The target is UPF0225 protein VR7878_01529 from Vibrio.

Target sequence: MKKCPCGSQRHYKNCCQPIHRSPEAAKVPAQLMRARYSAYVLGLVDFIVATYHPSCQAENDRQEIEQGTQTHWTKLAVLGAEDGHHTDEGFVSFKAYFEQNGESYSLQERSRFIRENGRWYYIDGEFTDNDSSFM

Starting minibinder sequence: GLASRLEVAERVLPPIPDPRAMRELREIAERYSREELERIVELAVEEIMEEVARELRRRGKDADAEAIVREMRAELLERGRALVARLVEERDR

Predicted structure:
Amino acid sequence: MKKCPCGSQRHYKNCCQPIHRSPEAAKVPAQLMRARYSAYVLGLVDFIVATYHPSCQAENDRQEIEQGTQTHWTKLAVLGAEDGHHTDEGFVSFKAYFEQNGESYSLQERSRFIRENGRWYYIDGEFTDNDSSFM
Amino acid sequence: GLASRLEVAERVLPPIPDPRAMRELREIAERYSREELERIVELAVEEIMEEVARELRRRGKDADAEAIVREMRAELLERGRALVARLVEERDR
């Protein structure tokens, strides 16, 4: 039984796997964000596409999403979660690390999530002003 | 303006692109030539590479920075140009 790639220190089957099987199992934005990260680690492109909010039209971006799953992701740090303007909106800030050309890089995002029809979707994000680089 | 288009391009080049920036780039692609889009990508790549180079120097890796930046620049340019080609093809269908 292996640890979840999301870095929670829980076993995959008790962490992100239920969400990968049924996206509605994510009860709060942070759980979906972890499941999306571990989907990038595991190459689960269909899950990533399906958990974008429909307005994102993420099927159009499948090639870029697949490229992202080919990145050597090494660590996820969840920095915090915030409620939105209402109970069907939430934010998760995270830093994801990857290796390229022998160097470690990261990206940091404050991601927005929207709940519709009983399930959470990732809809957009913003970089912090201090984190416009890969470093 | 050019500055806002540059900012959009910078947000789609990371390994997980910003979905809002992807939508905005698609809108930009409806209004600008392939050459203009490629130029915006080139400028965005250079901005990113300047930031990477500064960070590598801060880490004490000056001796390796030029080679690392050269390889990353080539990779980002290839990805950005492929994205532009795909967006232009989609709009022309």

All structures and binding effects described here are computed, and none has been measured.

## Round 1: positions 48 and 51

The binder takes two helix 3 substitutions, isoleucine 48 to methionine and glutamate 51 to isoleucine. The original residues rest against target Phe134 and Ser133, respectively. In the modelled complex, the pair is roughly affinity-neutral. Met48 has no steady contact and Ile51 only grazes target Met135, suggesting that the old contacts contribute little. The starting design remains the parent, the design on which the next substitutions are made.

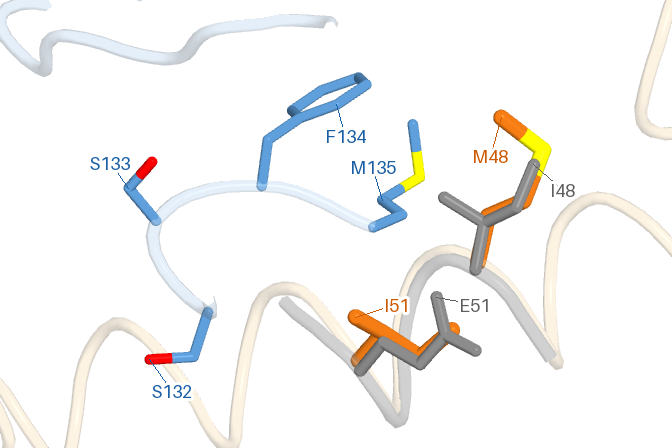
Isoleucine 48 to methionine and glutamate 51 to isoleucine, with old side chains gray, new ones orange and target Ser132 through Met135 blue. Throughout, dashed lines are the polar contacts of just the one model drawn; the text counts only contacts that most of the models share.

## Round 2: positions 11 and 15

Arginine 11 to tyrosine is paired with proline 15 to phenylalanine. Binder Arg11 touches target Phe127 and hydrogen-bonds to the Gly125 backbone, while Pro15 lies against target Thr71, Trp73 and Phe98. The predicted effect on affinity is strongly detrimental. The variant cannot be placed reliably on the target, so neither substitution can be singled out.

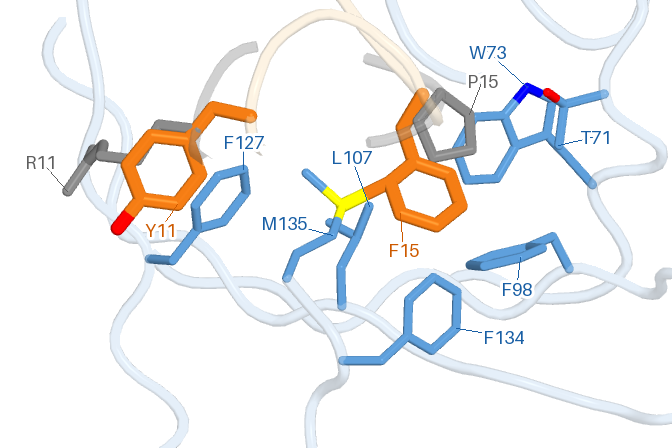
Arginine 11 to tyrosine and proline 15 to phenylalanine, with target Thr71, Trp73, Phe98 and Phe127.

## Round 3: position 68

Isoleucine 68 to valine shortens a helix 4 side chain that brushes target Glu103 and Tyr105. Set against the parent, the variant is predicted to be an about equivalent binder. Val68 contacts Glu103, and the missing methyl group appears dispensable. The parent is retained.

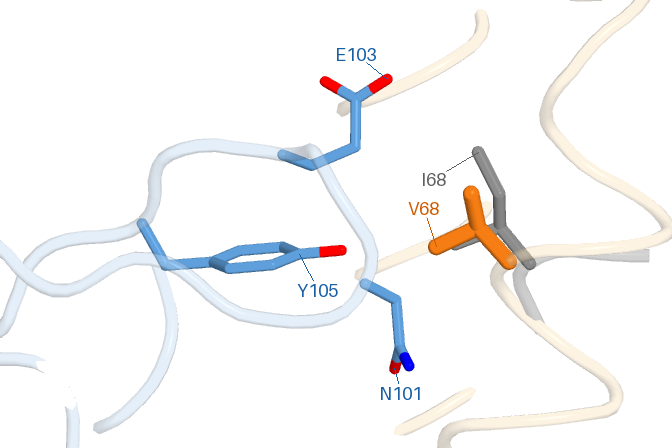
Isoleucine 68 to valine beside target Asn101, Glu103 and Tyr105.

## Round 4: position 18

Aspartate 18 to asparagine alters a binder loop residue in marginal contact with target Gly125. The computed outcome for target engagement is an improvement. Asn18 hydrogen-bonds to the Gly125 backbone. Nearby, binder Pro15 reaches target Leu107, and Pro17 gains contact with target Glu64 and a backbone hydrogen bond to Tyr52. Unlike aspartate, asparagine is neutral and has a side-chain hydrogen-bond donor, which probably suits a site flanked by target Asp124 and Glu126. This variant becomes the parent.

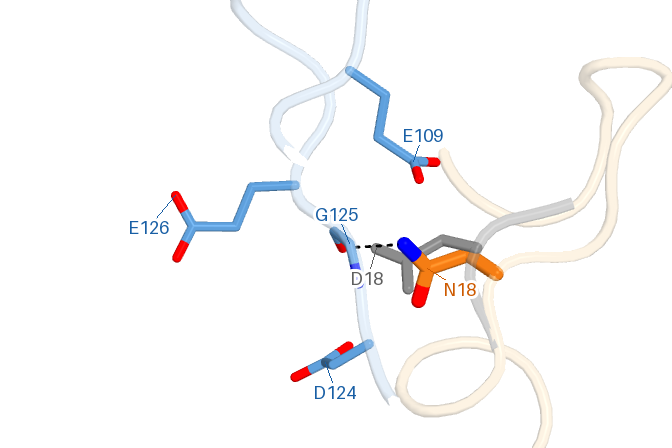
Aspartate 18 to asparagine with target Glu109, Asp124, Gly125 and Glu126.

## Round 5: positions 17 and 61

Proline 17 to alanine accompanies lysine 61 to histidine. Binder Pro17 sits against target Glu64 and Ile65, its backbone bonded to Tyr52, and Lys61 forms a salt bridge with target Glu103. Following these substitutions, the complex is predicted to be much less stable. Ala17 keeps only the backbone bond, and His61 makes a hydrogen bond in place of the salt bridge. Either loss could contribute.

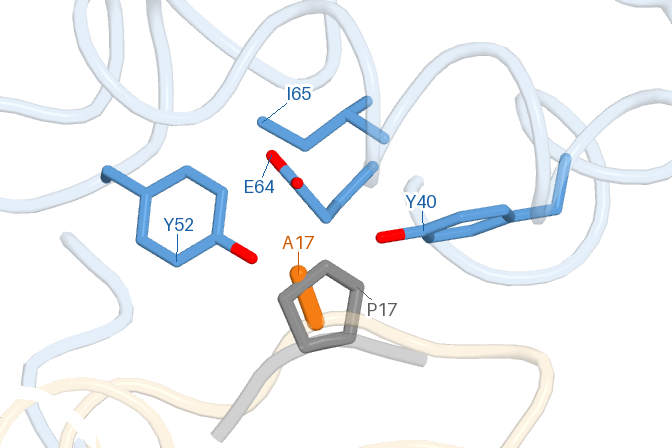
Proline 17 to alanine among target Tyr40, Tyr52, Glu64 and Ile65.

## Round 6: position 22

Methionine 22 to tyrosine replaces a helix 2 residue lying against target Asp61 and Glu64. For the modelled complex, this is a sharply affinity-reducing change. No dependable bound arrangement emerges. A rigid ring may not fit where flexible methionine does.

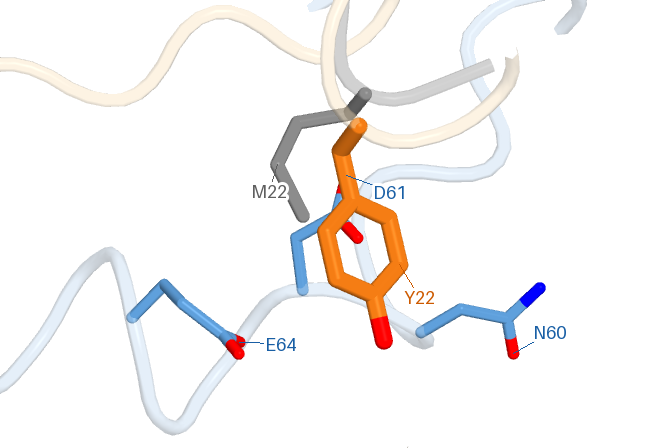
Methionine 22 to tyrosine beside target Asn60, Asp61 and Glu64.

## Round 7: positions 22 and 59

Methionine 22 to leucine, at the same site, is combined with arginine 59 to tyrosine. Binder Arg59 forms a salt bridge with target Glu103 and hydrogen-bonds to the Ser104 and Met135 backbones. The expected effect on affinity is severely detrimental. The binding geometry is uncertain, leaving leucine's branched shape and the loss of arginine's charge as possible causes.

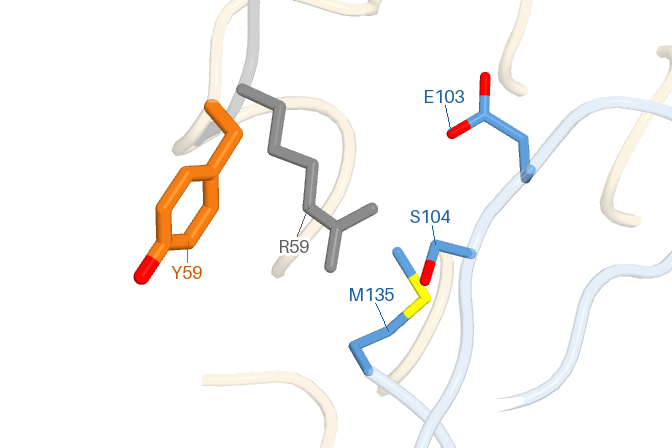
Arginine 59 to tyrosine, with the variant overlaid on the parent's pose near target Glu103, Ser104 and Met135.

## Round 8: position 17

Proline 17 to lysine replaces the ring that meets target Glu64 and Ile65. Compared with the parent, the variant is a weaker predicted binder. Lys17 still touches Glu64 but forms no salt bridge, and it loses both Ile65 and the backbone bond to target Tyr52. Proline's restraint on the loop may matter more than a complementary charge.

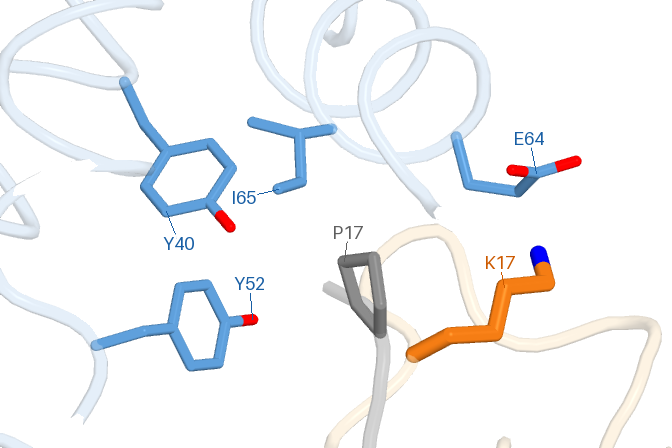
Proline 17 to lysine with target Tyr40, Tyr52, Glu64 and Ile65.

## Round 9: position 26

Arginine 26 to phenylalanine changes a helix 2 residue that forms a salt bridge with target Asp61 and hydrogen-bonds to the Asn60 backbone. The predicted outcome for engagement is a large loss. The variant has no well-defined placement, plausibly because phenylalanine offers neither charge nor a hydrogen-bond donor to this acidic surface.

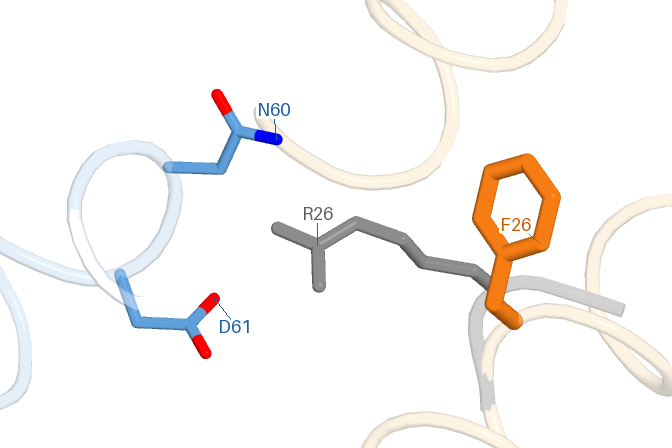
Arginine 26 to phenylalanine beside target Asn60 and Asp61.

## Round 10: positions 76 and 86

Helix 4 receives leucine 76 to aspartate and arginine 86 to glutamine. Binder Leu76 contacts target Phe134, while Arg86 forms salt bridges with target Asp61 and Glu64 and bonds to the Asn60 backbone. After these substitutions, the modelled complex is far less stable. Its contacts cannot be assigned with confidence. Placing a carboxylate against an aromatic ring and removing a positive charge from an acidic patch could both be costly.

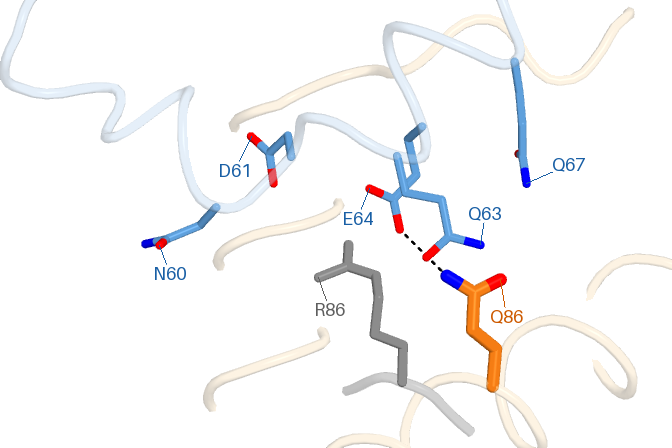
Arginine 86 to glutamine near target Asn60, Asp61 and Glu64.

## Round 11: position 11

Arginine 11 to tyrosine is now made alone, in a parent whose Arg11 leans on target Phe127. In the computed complex, the change is affinity-reducing. Tyr11 instead meets target Glu64, suggesting a shifted binding geometry. The penalty is smaller than in round 2, hinting that Phe15 adds harm there, although the parents differ.

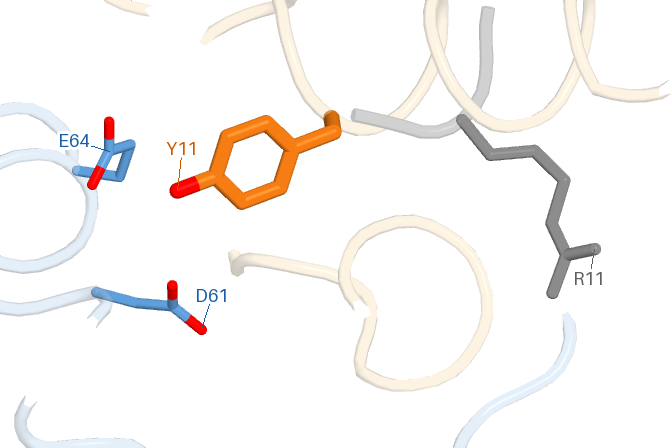
Arginine 11 to tyrosine, with the parent binder overlaid on the new pose near target Asp61 and Glu64.

## Round 12: position 86

Arginine 86 to tyrosine replaces the helix 4 partner of target Asn60, Asp61 and Glu64. The predicted effect on affinity is highly detrimental. No reliable binding mode is found. Tyrosine, like the glutamine of round 10, is uncharged, so both results fit a need for positive charge here.

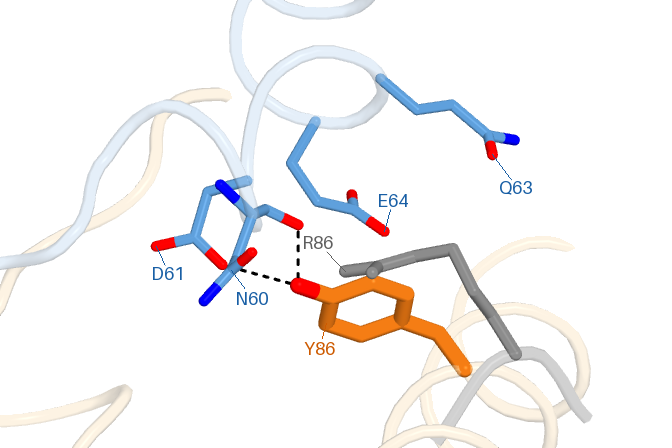
Arginine 86 to tyrosine with target Asn60, Asp61, Gln63 and Glu64.

## Round 13: positions 17 and 90

Proline 17 to histidine is paired with glutamate 90 to threonine. Binder Pro17 engages target Tyr52, Glu64 and Ile65, whereas Glu90 only skims target Asn60. Relative to the parent, the variant is expected to bind more weakly. His17 hydrogen-bonds to target Tyr52 and Asp61, Thr90 has no lasting contact, and binder Pro15 loses target Thr71. The new bonds may come at the expense of loop shape, though a contribution from Thr90 cannot be excluded.

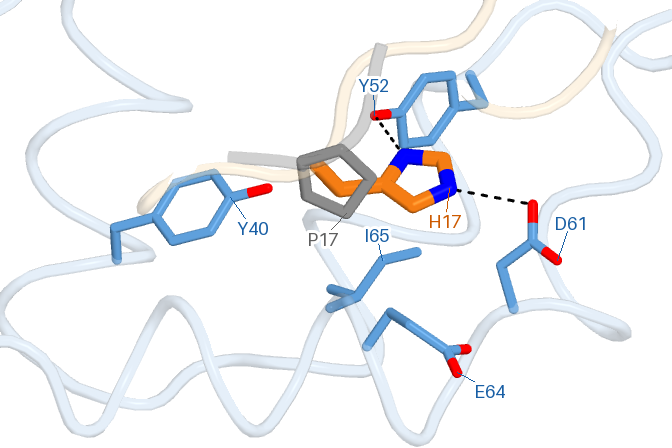
Proline 17 to histidine among target Tyr52, Asp61, Glu64 and Ile65.

## Round 14: positions 18 and 71

Asparagine 18 to aspartate comes with glutamate 71 to tyrosine. Binder Asn18 bonds to the target Gly125 backbone, and Glu71 touches target Asn101. The computed outcome for engagement is a substantial loss. Asp18 gives up the hydrogen bond, while Tyr71 maintains contact with Asn101. Round 4 points to the restored aspartate as a likely cause, but tyrosine's share is unknown.

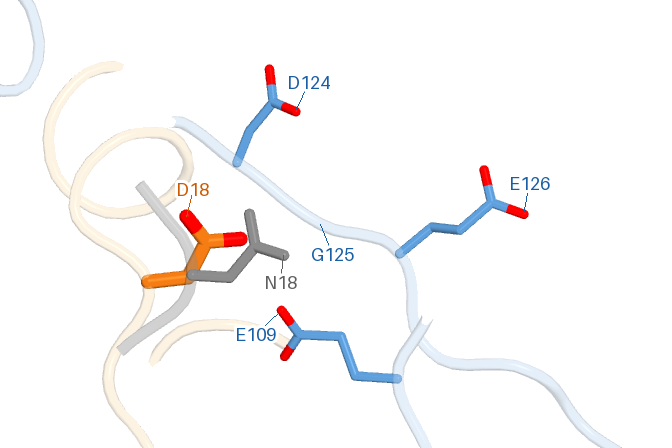
Asparagine 18 to aspartate with target Glu109, Asp124, Gly125 and Glu126.

## Round 15: position 17

Proline 17 to phenylalanine puts an aromatic ring at the loop's contact with target Tyr52, Glu64 and Ile65. With this substitution, the complex is predicted to be far less stable. Phe17 keeps the backbone bond and lies against target Tyr52, Asp61 and Ile65, but no longer Glu64. Every variant lacking Pro17 fares worse, suggesting that its compact, constrained ring matters more than added contact surface.

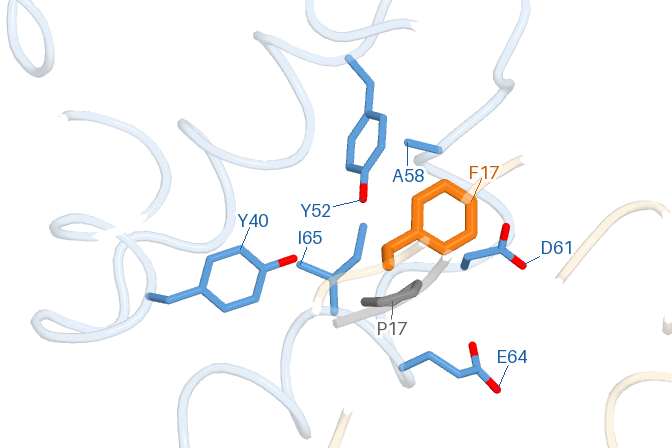
Proline 17 to phenylalanine among target Tyr52, Asp61, Glu64 and Ile65.

## Round 16: positions 14 and 55

Proline 14 to asparagine is combined with glutamate 55 to lysine. Binder Pro14 rests on target Phe127 and Phe134, and Glu55 on target Met135. In the modelled complex, the pair is affinity-enhancing. Asn14 keeps Phe127 and hydrogen-bonds to target Ser133, while Lys55 bonds to the target Ser104 backbone and touches Tyr105. The new polar contacts may explain the gain, but neither substitution is tested alone. Binder Met22 loses target Glu64 and Arg26 loses its bond to target Asn60, so those contacts appear dispensable. This variant becomes the parent.

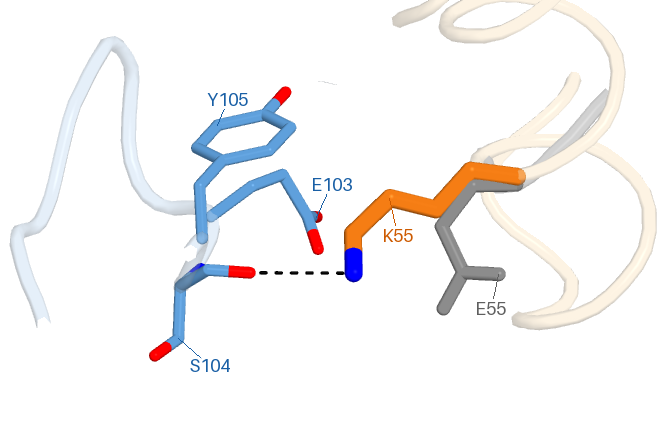
Glutamate 55 to lysine, with the previous binder overlaid on the new pose near target Glu103, Ser104 and Tyr105.

## Round 17: positions 21 and 61

Alanine 21 to glutamine accompanies lysine 61 to arginine. Binder Ala21 has no persistent target contact, and Lys61 pairs with target Glu103. Essentially no effect on affinity is expected. Gln21 reaches target Phe127, and Arg61 preserves the salt bridge, suggesting that either positive side chain serves. Neither substitution is kept.

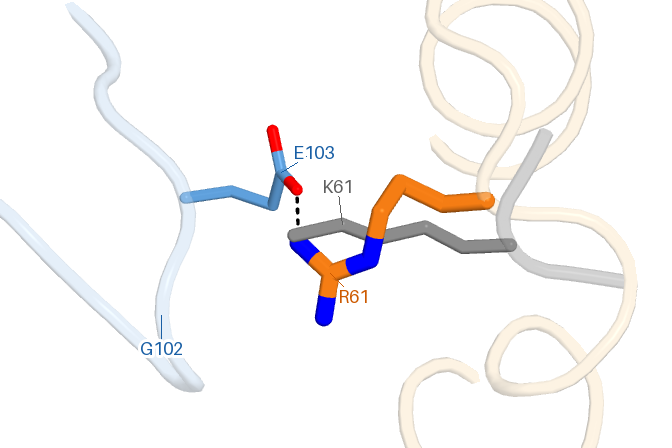
Lysine 61 to arginine beside target Gly102 and Glu103.

## Round 18: position 21

Alanine 21 to glutamine is made alone, lengthening a residue with no steady target partner. Set against the parent, the variant is a roughly equivalent predicted binder. Gln21 again touches target Phe127, but binder Pro15 loses target Leu107 and Pro17 loses target Tyr52 and Glu64. These changes may cancel, and the parent stays.

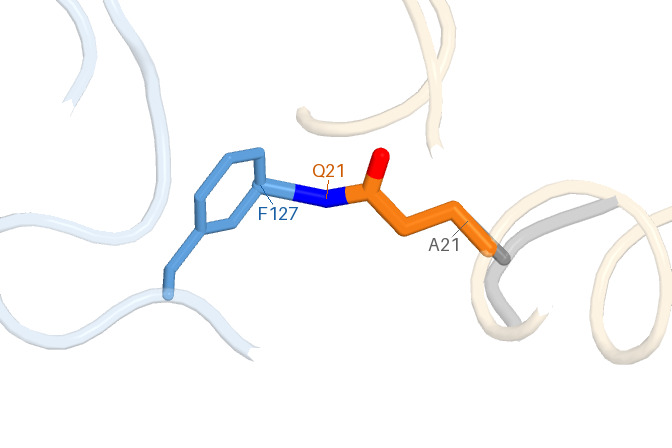
Alanine 21 to glutamine beside target Phe127.

## Round 19: position 3

Alanine 3 to arginine changes a helix 1 residue with no stable target contact. The predicted outcome for engagement is an improvement. Arg3 also stays clear of the target, so its own contacts do not explain the result. Elsewhere, binder Arg11 gains a salt bridge with target Asp131, Asn14 bonds to that residue's backbone, and Ile48 meets target Ser132. An indirect effect through overall charge or helix positioning is possible. The substitution is kept.

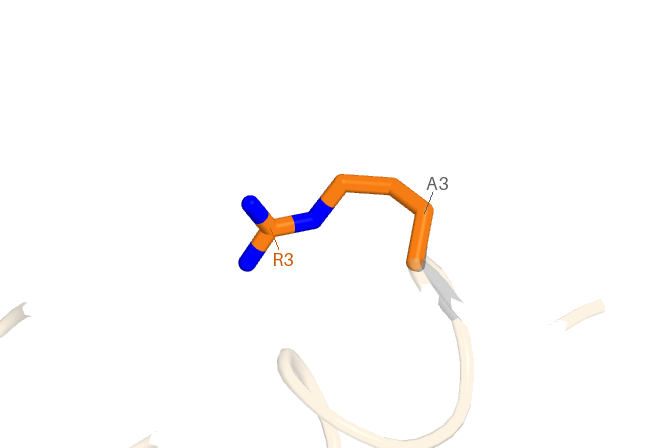
Alanine 3 to arginine, with no target residue close enough to be drawn.

## The resulting design and the target's preferences

The round 19 variant is the best overall and is predicted to bind far better than the starting design. It carries alanine 3 to arginine, proline 14 to asparagine, aspartate 18 to asparagine and glutamate 55 to lysine.

Final sequence: GLRSRLEVAERVLNPIPNPRAMRELREIAERYSREELERIVELAVEEIMEEVARKLRRRGKDADAEAIVREMRAELLERGRALVARLVEERDR

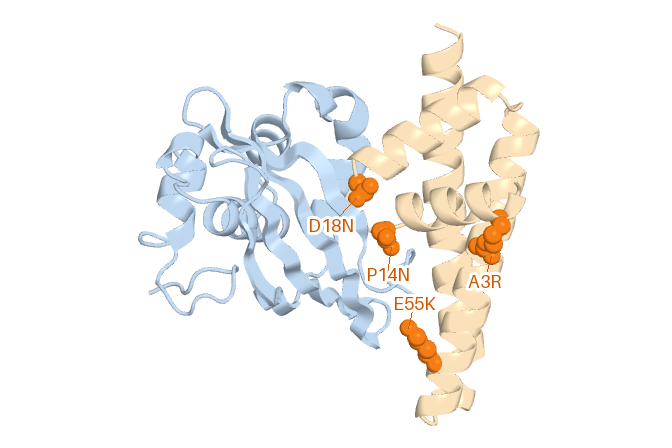
The final complex, with the target pale blue, the binder pale orange and side chains that differ from the start as orange spheres.

The predictions favor a binder loop that presents compact nonpolar side chains to the target's aromatic surface. Pro15 and Ile16 together cover target Tyr40, Trp73, Phe98 and Leu107, Pro17 meets target Tyr52, Glu64 and Ile65, and the nearby Pro19 lies against target Tyr52 and Tyr122. Evidence is strongest for proline at 17, while positions 16 and 19 are untested. Around this core, neutral amides suit the target's exposed backbone: Asn18 at target Gly125, and Asn14 at target Asp131 and Ser133. Asn14 is supported only together with Lys55, which ends up bonded to the target Met135 backbone.

The predictions also favor positive side chains opposite the target's acids. Binder Arg26 and Arg86 serve the Asp61 and Glu64 patch, Arg11 faces Asp131, Arg20 faces Asp124, and Arg59 joins lysine or arginine at 61 opposite Glu103. Arginine at 3 is favored without direct contact. Binder Ile48, Met72 and Leu76 supply nonpolar cover for target Phe134, although positions 48, 51, 68 and 21 tolerate the substitutions tried.

On the same computed evidence, a binder should avoid aspartate at 18, replacement of Pro17, and aromatic rings in place of Arg11, Met22, Arg26 or Arg86.